Biochemist: What surface does the binder cover on this UTRA domain-containing protein from Nocardiopsis endophytica?

The target is: MPHALTNWALGHPVNPLTARGVAVDKTVPPDDVRRVFGLACGVPMLQRSRRYTDAAGETVQLATSFLPLEAIGQWAWRTDTGPGGVYARLADMGLEPVRFREELRTRLPSEKEEAAFGSPGPVAAITRTAYSADEEPVEVARLVLAGHRHVLSYSFTV

The starting minibinder is: GITKEEFLEGLREIIRQLRELGLPNADGAIALLQRLIDRLEETDDDDDDEVNDLMNQIQNQAYDIADMYPLPPPLLAFIFRLFREYRRRR

Predicted complex (target, then binder):
């Protein structure tokens, strides 16, 4: 059966990004993340990291989420968080995000990031903080995007 | 709350914006979301169980896209607000 011809004949290139190397750790967060949650120095959080690869297996994005240990269920320790991911699981717990704050920075990659992307080219680094009701922070995501693989595009209606 | 037609219009707008972004390797994920939306449109409004099931699948797909791709903040906010407003009606 000619697989490539069959996929073309259906007219739907099905090449979503694939999450790989999912790791769940208890770790001391960076200072900026710590301050968002109002934590003392040295207090650990749950860290979830993964990398996203394209259909060719190339890493295009690194993602790390920090979650407070008290605010999570057993789902957060699993590598597979189920359909809808972290946001859906937070919603199941009554902690659905109602506000986001994002900070975007461009920079050169760290050595680890350069090795993961296979490129010394610049990255876009996004820190996204999710808040549930009453300004309660529930998750900080750090996204690192290979700059030559992404366009960040914004369109508004006013 | 919002009506089913307002919800469907919101979902179509989400699809339009996702396609306009030119996200790499996103065509399959967006196509799946579109197919779920089409099924919801075809579903009898009185079939509460099927409507709820489709809404959950649509929400999960939209949240997976939001986790997978760095969506612009206004679109991200719109996604979360749209589902919250429709659930409030139901």
């Amino acid at each position: 059966m000619p697989h490539a011809l069959t996929n073309w004949a259906l007219g739907h290139p099905v090449n979503p990004l694939t999450a790989r190397g999912v790791a769940v750790d208890k770790t001391v967060p960076p200072d900026d993340v710590r301050r968002v949650f109002g934590l003392a120095c040295g207090v650990p959080m749950l860290q979830r990291s993964r990398r996203y690869t394209d259909a060719a297996g190339e890493t295009v994005q690194l993602a790390t989420s920090f979650l407070p240990l008290e605010a999570i269920g057993q789902w957060a320790w699993r590598t597979d968080t189920g359909p809808g991911g972290v946001y859906a699981r937070l919603a199941d717990m009554g902690l659905e995000p109602v506000r986001f704050r994002e900070e975007l920075r461009t920079r050169l990659p760290s050595e680890k990031e350069e090795a993961a992307f296979g490129s010394p080219g610049p990255v876009a680094a996004i820190t996204r903080t999710a808040y549930s009701a009453d300004e309660e922070p529930v998750e900080v995501a750090r996204l690192v995007l290979a700059g030559h693989r992404h366009v960040l595009s914004y369109s508004f209606t006013v | 709350g919002i009506t089913k037609e307002e919800f469907l219009e919101g979902l179509r707008e989400i699809i339009r914006q996702l396609r306009e972004l030119g996200l790499p390797n996103a065509d399959g994920a967006i196509a799946l979301l579109q197919r779920l939306i089409d099924r919801l449109e075809e579903t009898d409004d009185d079939d509460d169980d099927e409507v709820n099931d489709l809404m959950n699948q649509i929400q999960n797909q939209a949240y997976d896209i939001a986790d997978m791709y760095p969506l612009p903040p206004p679109l991200l906010a719109f996604i979360f607000r749209l589902f919250r407003e429709y659930r409030r009606r139901r």

Structural biologist: It covers a stretch of β-strands with neighboring loops and a short helix. All structures and binding effects here are inferred by computation, not observed. Substitutions are in the binder, and the contact partners I name belong to the target. Each variant is compared with the template, the best design so far.

Biochemist: What about p.Pro74Leu, p.Arg84His and p.Arg87Asp in helix 4? Pro74 touches Phe156, Arg84 touches Val98, and Arg87 pairs with Glu96.

Structural biologist: The trio is predicted to destabilize the complex. The pose shifts, and although Leu74 retains Phe156, His84 leaves Val98 and Asp87 loses the salt bridge. Reversing a charge near Glu96 may contribute.

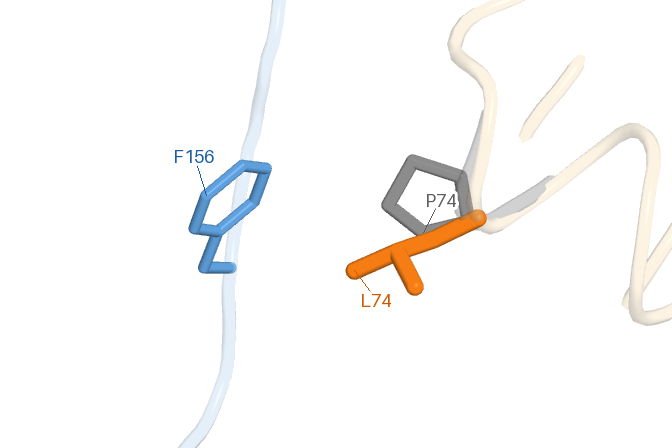
p.Pro74Leu beside target Phe156, with the old side chain gray, the new one orange and target residues blue. The close-ups each come from a single predicted structure, whose polar contacts are dashed; the text goes by what most predictions agree on, which may be fewer bonds.

Biochemist: And p.Pro73Leu with p.Arg84Ser? Loop residue Pro73 rests against Glu102 and Tyr154, and Arg84 against Val98.

Structural biologist: Destabilization is predicted, with no reliable placement of the binder. Proline's rigidity or arginine's reach might be missed.

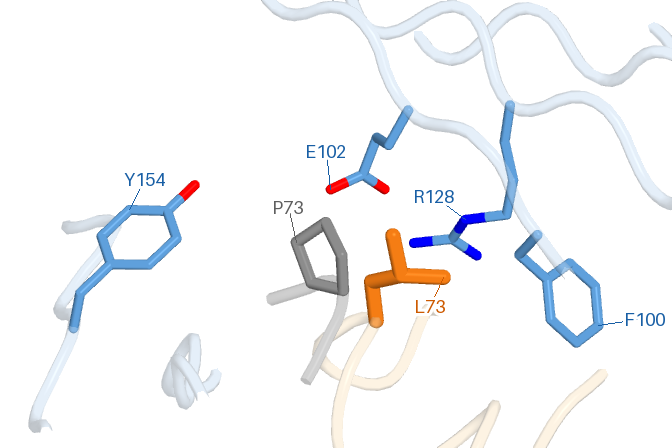
p.Pro73Leu near target Glu102 and Tyr154.

Biochemist: Met68, in helix 3, contacts Tyr52. What does p.Met68Ile do?

Structural biologist: It is predicted to stabilize the complex, and becomes the template. Ile68 keeps Tyr52, adds Leu17 and makes a backbone hydrogen bond to target Gln61. Binder Asp67 trades its Tyr52 hydrogen bond for contact with Tyr87. The branched, less flexible side chain probably fits this hydrophobic spot better.

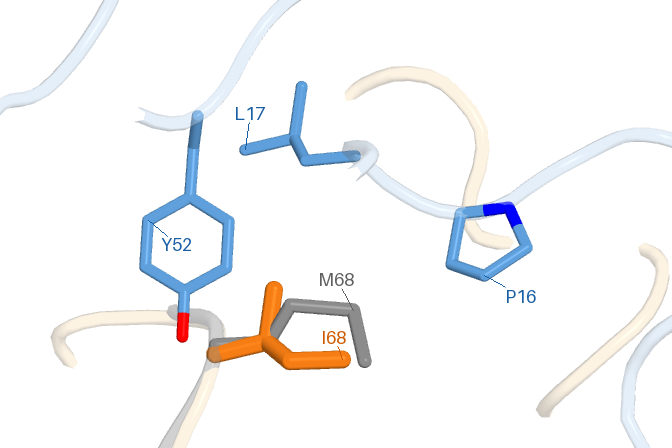
p.Met68Ile with target Leu17 and Tyr52.

Biochemist: What of p.Pro24Glu, where the loop proline grazes Leu17?

Structural biologist: Predicted stability is essentially unchanged, so Pro24 stays. In a shifted pose, Glu24 forms a salt bridge with Arg149 but approaches Asp54, so attraction and repulsion may cancel.

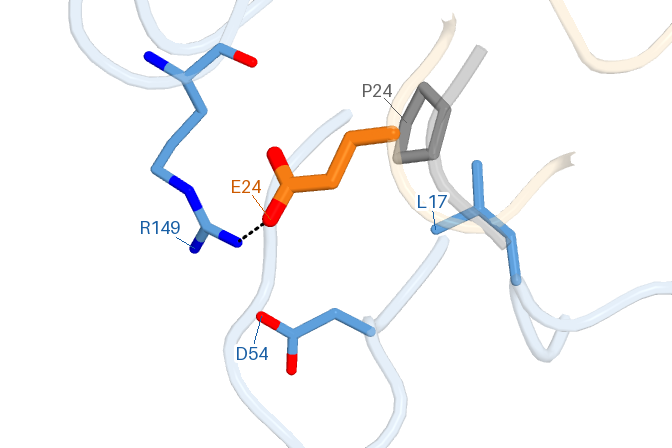
p.Pro24Glu near target Asp54 and Arg149.

Biochemist: Consider p.Tyr63Asn, p.Asp67Gln and p.Phe80Tyr. Tyr63 lies against Gly84, Tyr87 and Ala88 and hydrogen-bonds to Glu96. Asp67 pairs with Arg50 and touches Tyr87, while Phe80 meets Tyr87, Glu96, Pro97 and Phe100.

Structural biologist: They are predicted to destabilize the complex greatly, leaving its geometry uncertain. Removing a ring, neutralizing a charge or putting a hydroxyl among hydrophobic groups could each be costly.

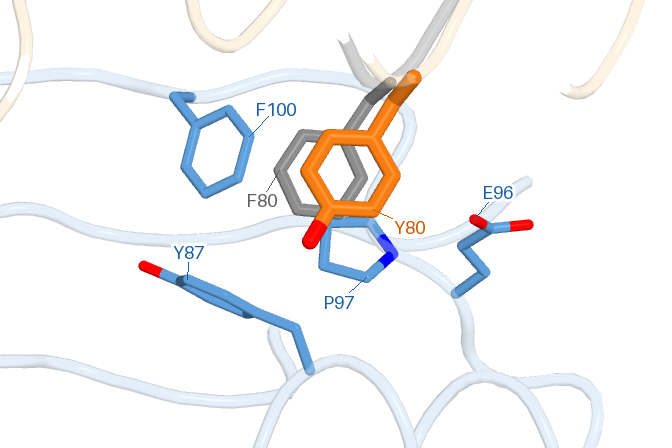
p.Phe80Tyr, overlaid on the template's pose, near target Tyr87 and Phe100.

Biochemist: How about p.Arg35Leu, p.Leu76His and p.Arg84Ile? Arg35 touches Leu10 and hydrogen-bonds to Ala9's backbone, Leu76 meets Phe100 and Arg128, and Arg84 meets Val98.

Structural biologist: A less stable complex is predicted. His76 adds Tyr87 and Ile84 adds Glu96, but Leu35 cannot make the hydrogen bond. That loss, or polar histidine beside Phe100, may outweigh the gains.

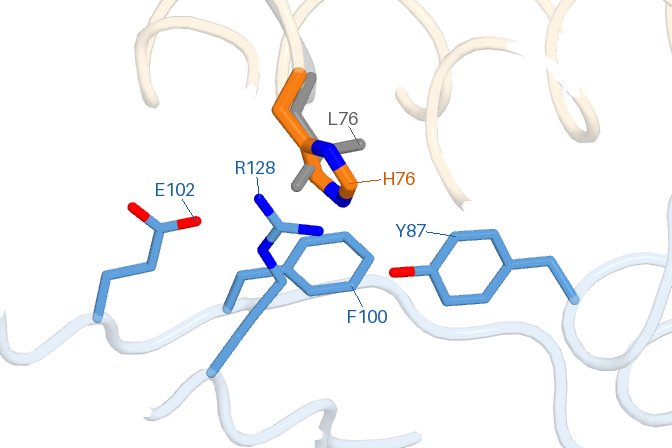
p.Leu76His among target Tyr87, Phe100 and Arg128.

Biochemist: Glu20, in helix 1, only brushes Ser155. What happens with p.Glu20Ala?

Structural biologist: The prediction hardly moves, and the template stands. Ala20 has no lasting partner, suggesting that the original contact matters little.

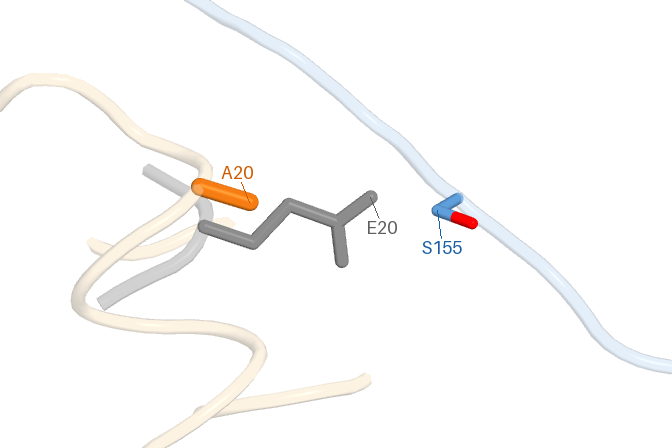
p.Glu20Ala near target Ser155.

Biochemist: And p.Gln61Lys, p.Asp64Glu and p.Ile68Met? Binder Gln61 has no regular partner, Asp64 hydrogen-bonds to the Gly84 and Gly85 backbone, and Ile68 engages Leu17, Tyr52 and target Gln61.

Structural biologist: These are predicted to destabilize the complex. The binder shifts, Lys61 finds no partner, Glu64 loses Gly85 and Met68 keeps only Tyr52. Shorter aspartate may suit the glycine loop, though restoring methionine could explain the result too.

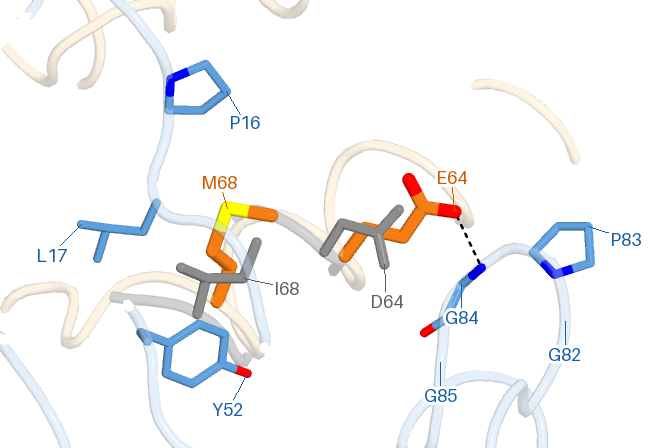
p.Asp64Glu and p.Ile68Met with target Leu17, Tyr52, Gly84 and Gly85.

Biochemist: What about p.Asp27Phe, p.Tyr63Leu and p.Arg84Met? Asp27 makes no consistent contact, Tyr63 spans Gly84, Tyr87, Ala88 and Glu96, and Arg84 touches Val98.

Structural biologist: The predicted destabilization is large, and no dependable pose emerges. Leucine lacks tyrosine's flat ring and hydroxyl, a plausible cause that isn't isolated here.

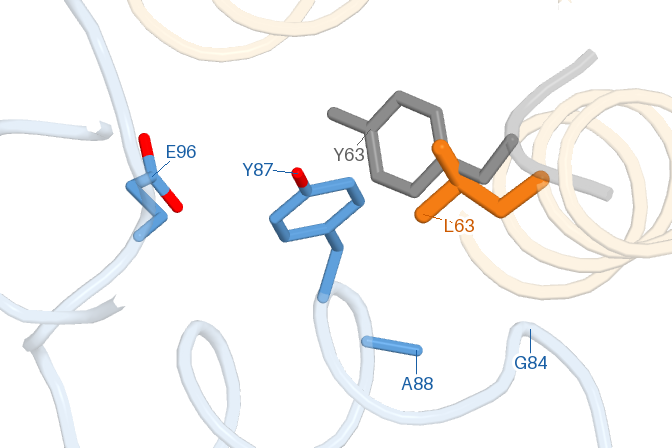
p.Tyr63Leu near target Gly84, Tyr87, Ala88 and Glu96.

Biochemist: Take p.Asn25Asp, p.Asp27Glu and p.Ile68Met. Asn25 touches Pro16, Asp27 is unpartnered, and Ile68 engages Leu17, Tyr52 and target Gln61.

Structural biologist: Together they are predicted to destabilize the complex. Asp25 hydrogen-bonds to Ala55's backbone but sits near Asp54, possibly causing repulsion. Glu27 stays free, while the backbone bonds from binder residues 68 and 66 to Gln61 and Arg128, respectively, disappear.

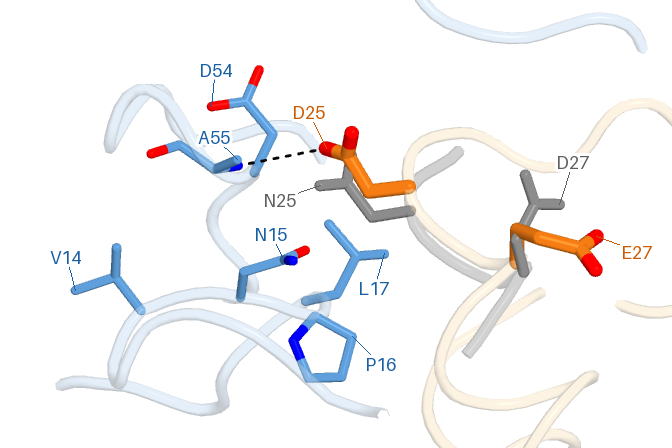
p.Asn25Asp and p.Asp27Glu near target Pro16, Asp54 and Ala55.

Biochemist: And p.Gly28Tyr with p.Leu71Asn? Gly28, in helix 2, skims Val14, and loop residue Leu71 skims Glu102 and Arg128.

Structural biologist: This pair is predicted to stabilize the complex and is carried forward. In a shifted pose, Asn71 hydrogen-bonds through its backbone to Glu102, bonds to Ser153's backbone and rests against Tyr154. Its amide seems suited to exposed strand backbone. Tyr28 has no persistent partner.

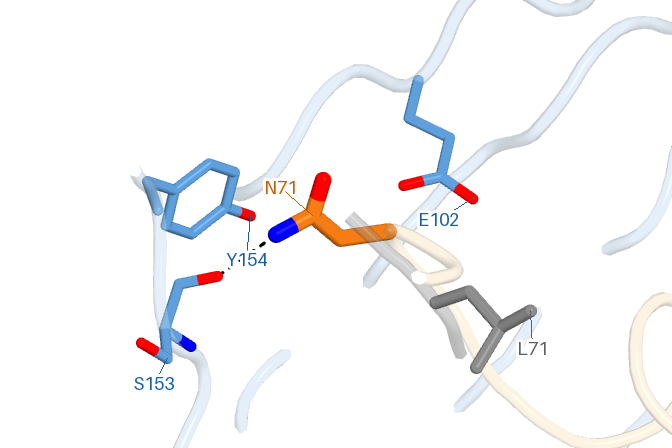
p.Leu71Asn with target Glu102, Ser153 and Tyr154.

Biochemist: What does p.Asn71Leu do alone, given those contacts with Glu102, Ser153 and Tyr154?

Structural biologist: The reversal is predicted to destabilize the complex. The binder sits differently, with Leu71 merely grazing Arg128. Asparagine therefore contributes in its own right, probably by anchoring the loop.

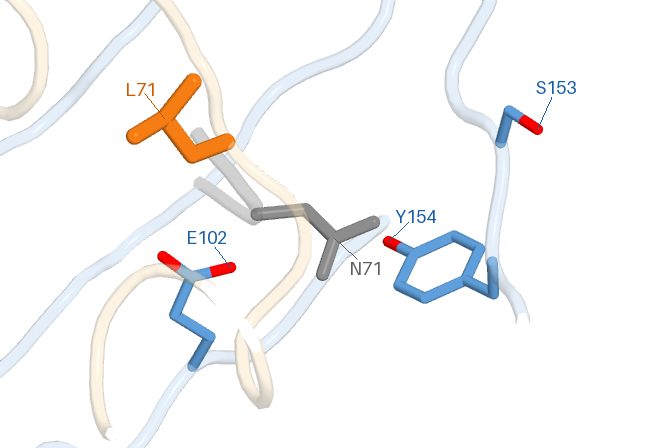
p.Asn71Leu near target Glu102, Ser153 and Tyr154.

Biochemist: How do p.Asp27Glu, p.Gln61Arg and p.Ala66Leu fare? Binder Asp27 and Gln61 lack partners, while Ala66 touches Tyr87 and bonds through its backbone to Arg128.

Structural biologist: They are predicted to stabilize the complex, giving a new template. The pose shifts, and Arg61 reaches Leu10, hydrogen-bonding to its backbone. Leu66 keeps alanine's contacts and adds Phe100, while Glu27 remains free. Longer reach and fuller hydrophobic packing may both help, but their shares are unknown.

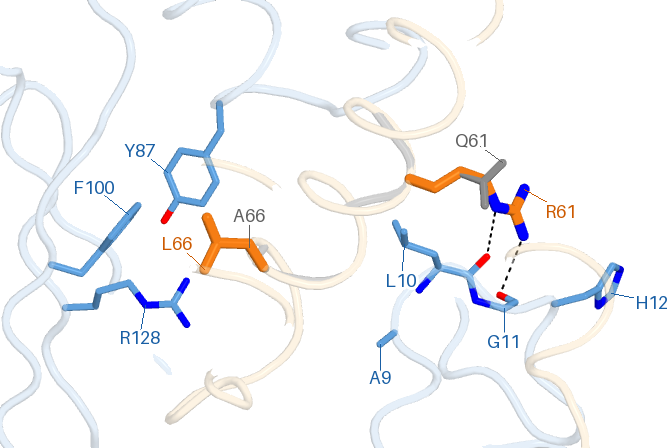
p.Ala66Leu and p.Gln61Arg with target Leu10, Tyr87, Phe100 and Arg128.

Biochemist: What of p.Ala26Tyr, p.Ile65Ala and p.Asn71Ile? Ala26 is unpartnered, Ile65 touches Trp8 and Leu10, and Asn71 holds Glu102, Ser153 and Tyr154.

Structural biologist: The prediction is destabilization. Tyr26 gains Ala9, but Ala65 loses Leu10. Ile71 keeps Glu102 and Tyr154 and adds Leu152, yet forfeits the Ser153 bond, which extra packing may not repay.

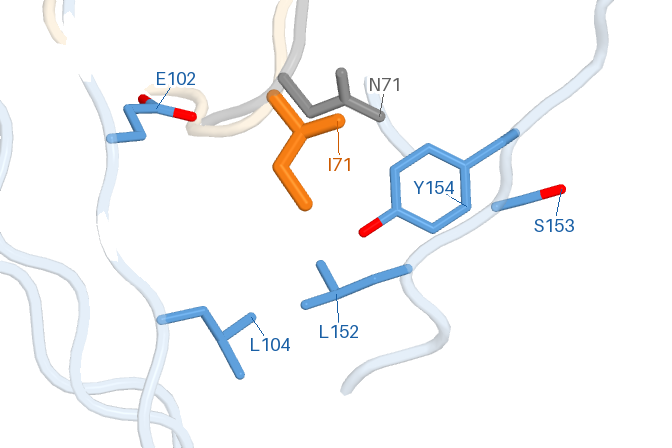
p.Asn71Ile near target Glu102, Leu152, Ser153 and Tyr154.

Biochemist: Tyr28 now just brushes Leu10 and His12. What about p.Tyr28Gly?

Structural biologist: It is predicted to destabilize the complex severely, with no trustworthy pose. Such faint contacts don't explain that. Flexible glycine may loosen helix 2, or tyrosine may support the binder's fold.

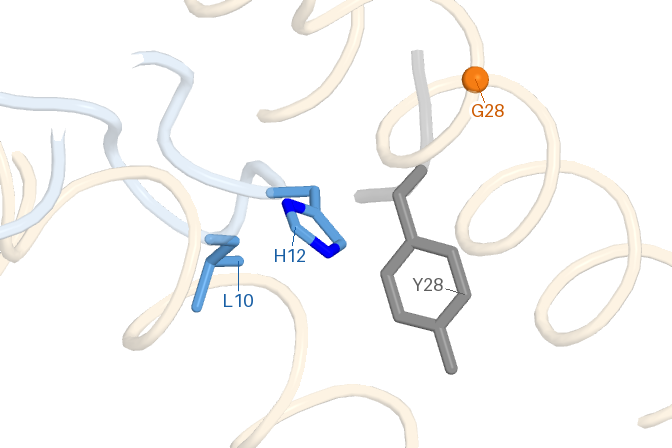
p.Tyr28Gly, overlaid on the template's pose, near target Leu10 and His12.

Biochemist: And p.Asp64Gln, p.Leu66Ile and p.Asn71Phe? Asp64 bonds to Gly84, Leu66 meets Tyr87, Phe100 and Arg128, and Asn71 engages Glu102, Ser153 and Tyr154.

Structural biologist: A far less stable complex is predicted, and the binder's position is unresolved. Phenylalanine lacks asparagine's hydrogen-bonding amide, though the longer Gln64 or β-branched Ile66 could also fit poorly.

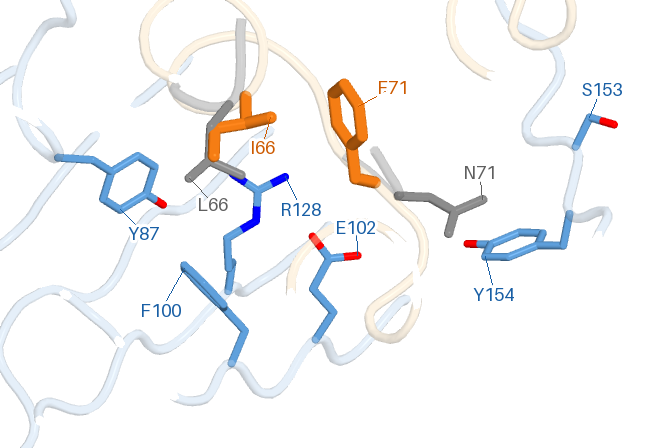
p.Asn71Phe and p.Leu66Ile near target Tyr87, Phe100, Glu102 and Ser153.

Biochemist: What about p.Leu23Phe, p.Asn60Leu and p.Pro72Lys? Leu23 grazes Ala9, Asn60 lies against Pro83 and Gly84, and Pro72 grazes Arg128.

Structural biologist: They are predicted to destabilize the complex strongly. Phe23 gains Leu10 and Lys72 skims Phe100 and Glu102, but the pose shifts. Leu60 and binder Asp64 both lose packing against Gly84, and binder Asp67 loses a hydrogen bond to Tyr52, suggesting that helix 3 is unseated.

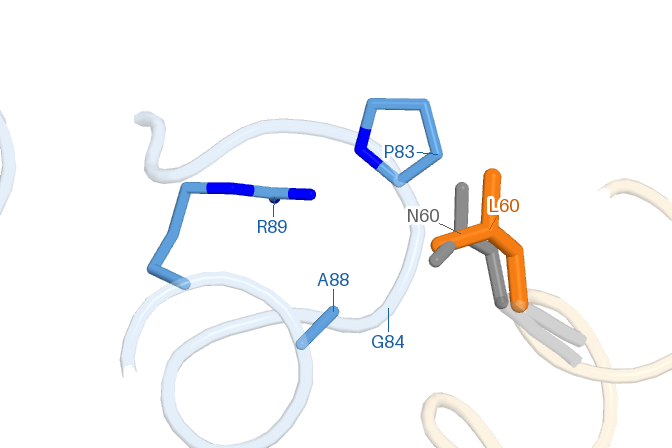
p.Asn60Leu near target Pro83 and Gly84.

Biochemist: Which design is best overall?

Structural biologist: The one carrying p.Asp27Glu, p.Gly28Tyr, p.Gln61Arg, p.Ala66Leu, p.Met68Ile and p.Leu71Asn. Its interface is modelled confidently, and its predicted complex is far more stable than the starting one.

Its sequence is: GITKEEFLEGLREIIRQLRELGLPNAEYAIALLQRLIDRLEETDDDDDDEVNDLMNQIQNRAYDILDIYPNPPPLLAFIFRLFREYRRRR

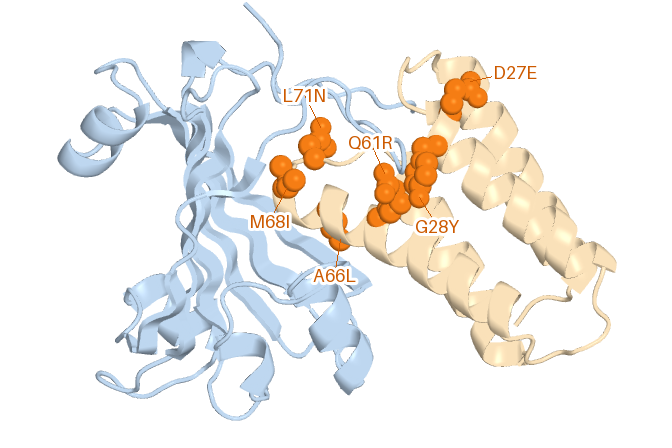
The final complex, with the target pale blue, the binder pale orange and side chains that differ from the start as orange spheres.

Biochemist: So what does this target want from a binder?

Structural biologist: The predictions favor an interface carried by helix 3 and the following loop. Single substitutions support branched, hydrophobic Ile68 against target Leu17 and Tyr52, polar Asn71 beside target Ser153, and tyrosine over glycine at binder position 28.

Grouped substitutions suggest, less firmly, hydrophobic Ile65 by the target's Trp8 and Leu10, Leu66 and aromatic Tyr63 by its Tyr87, and long Arg61 reaching its Leu10 backbone. They also favor short, polar Asn60 and Asp64 at its glycine loop, acidic Asp67 opposite its Arg50, and Arg84 near its Glu96 and Val98.

The predictions argue against hydrophobic residues at binder position 71, against shrinking or lengthening those well-fitted helix 3 side chains, and, tentatively, against placing acids near target Asp54 or Glu96.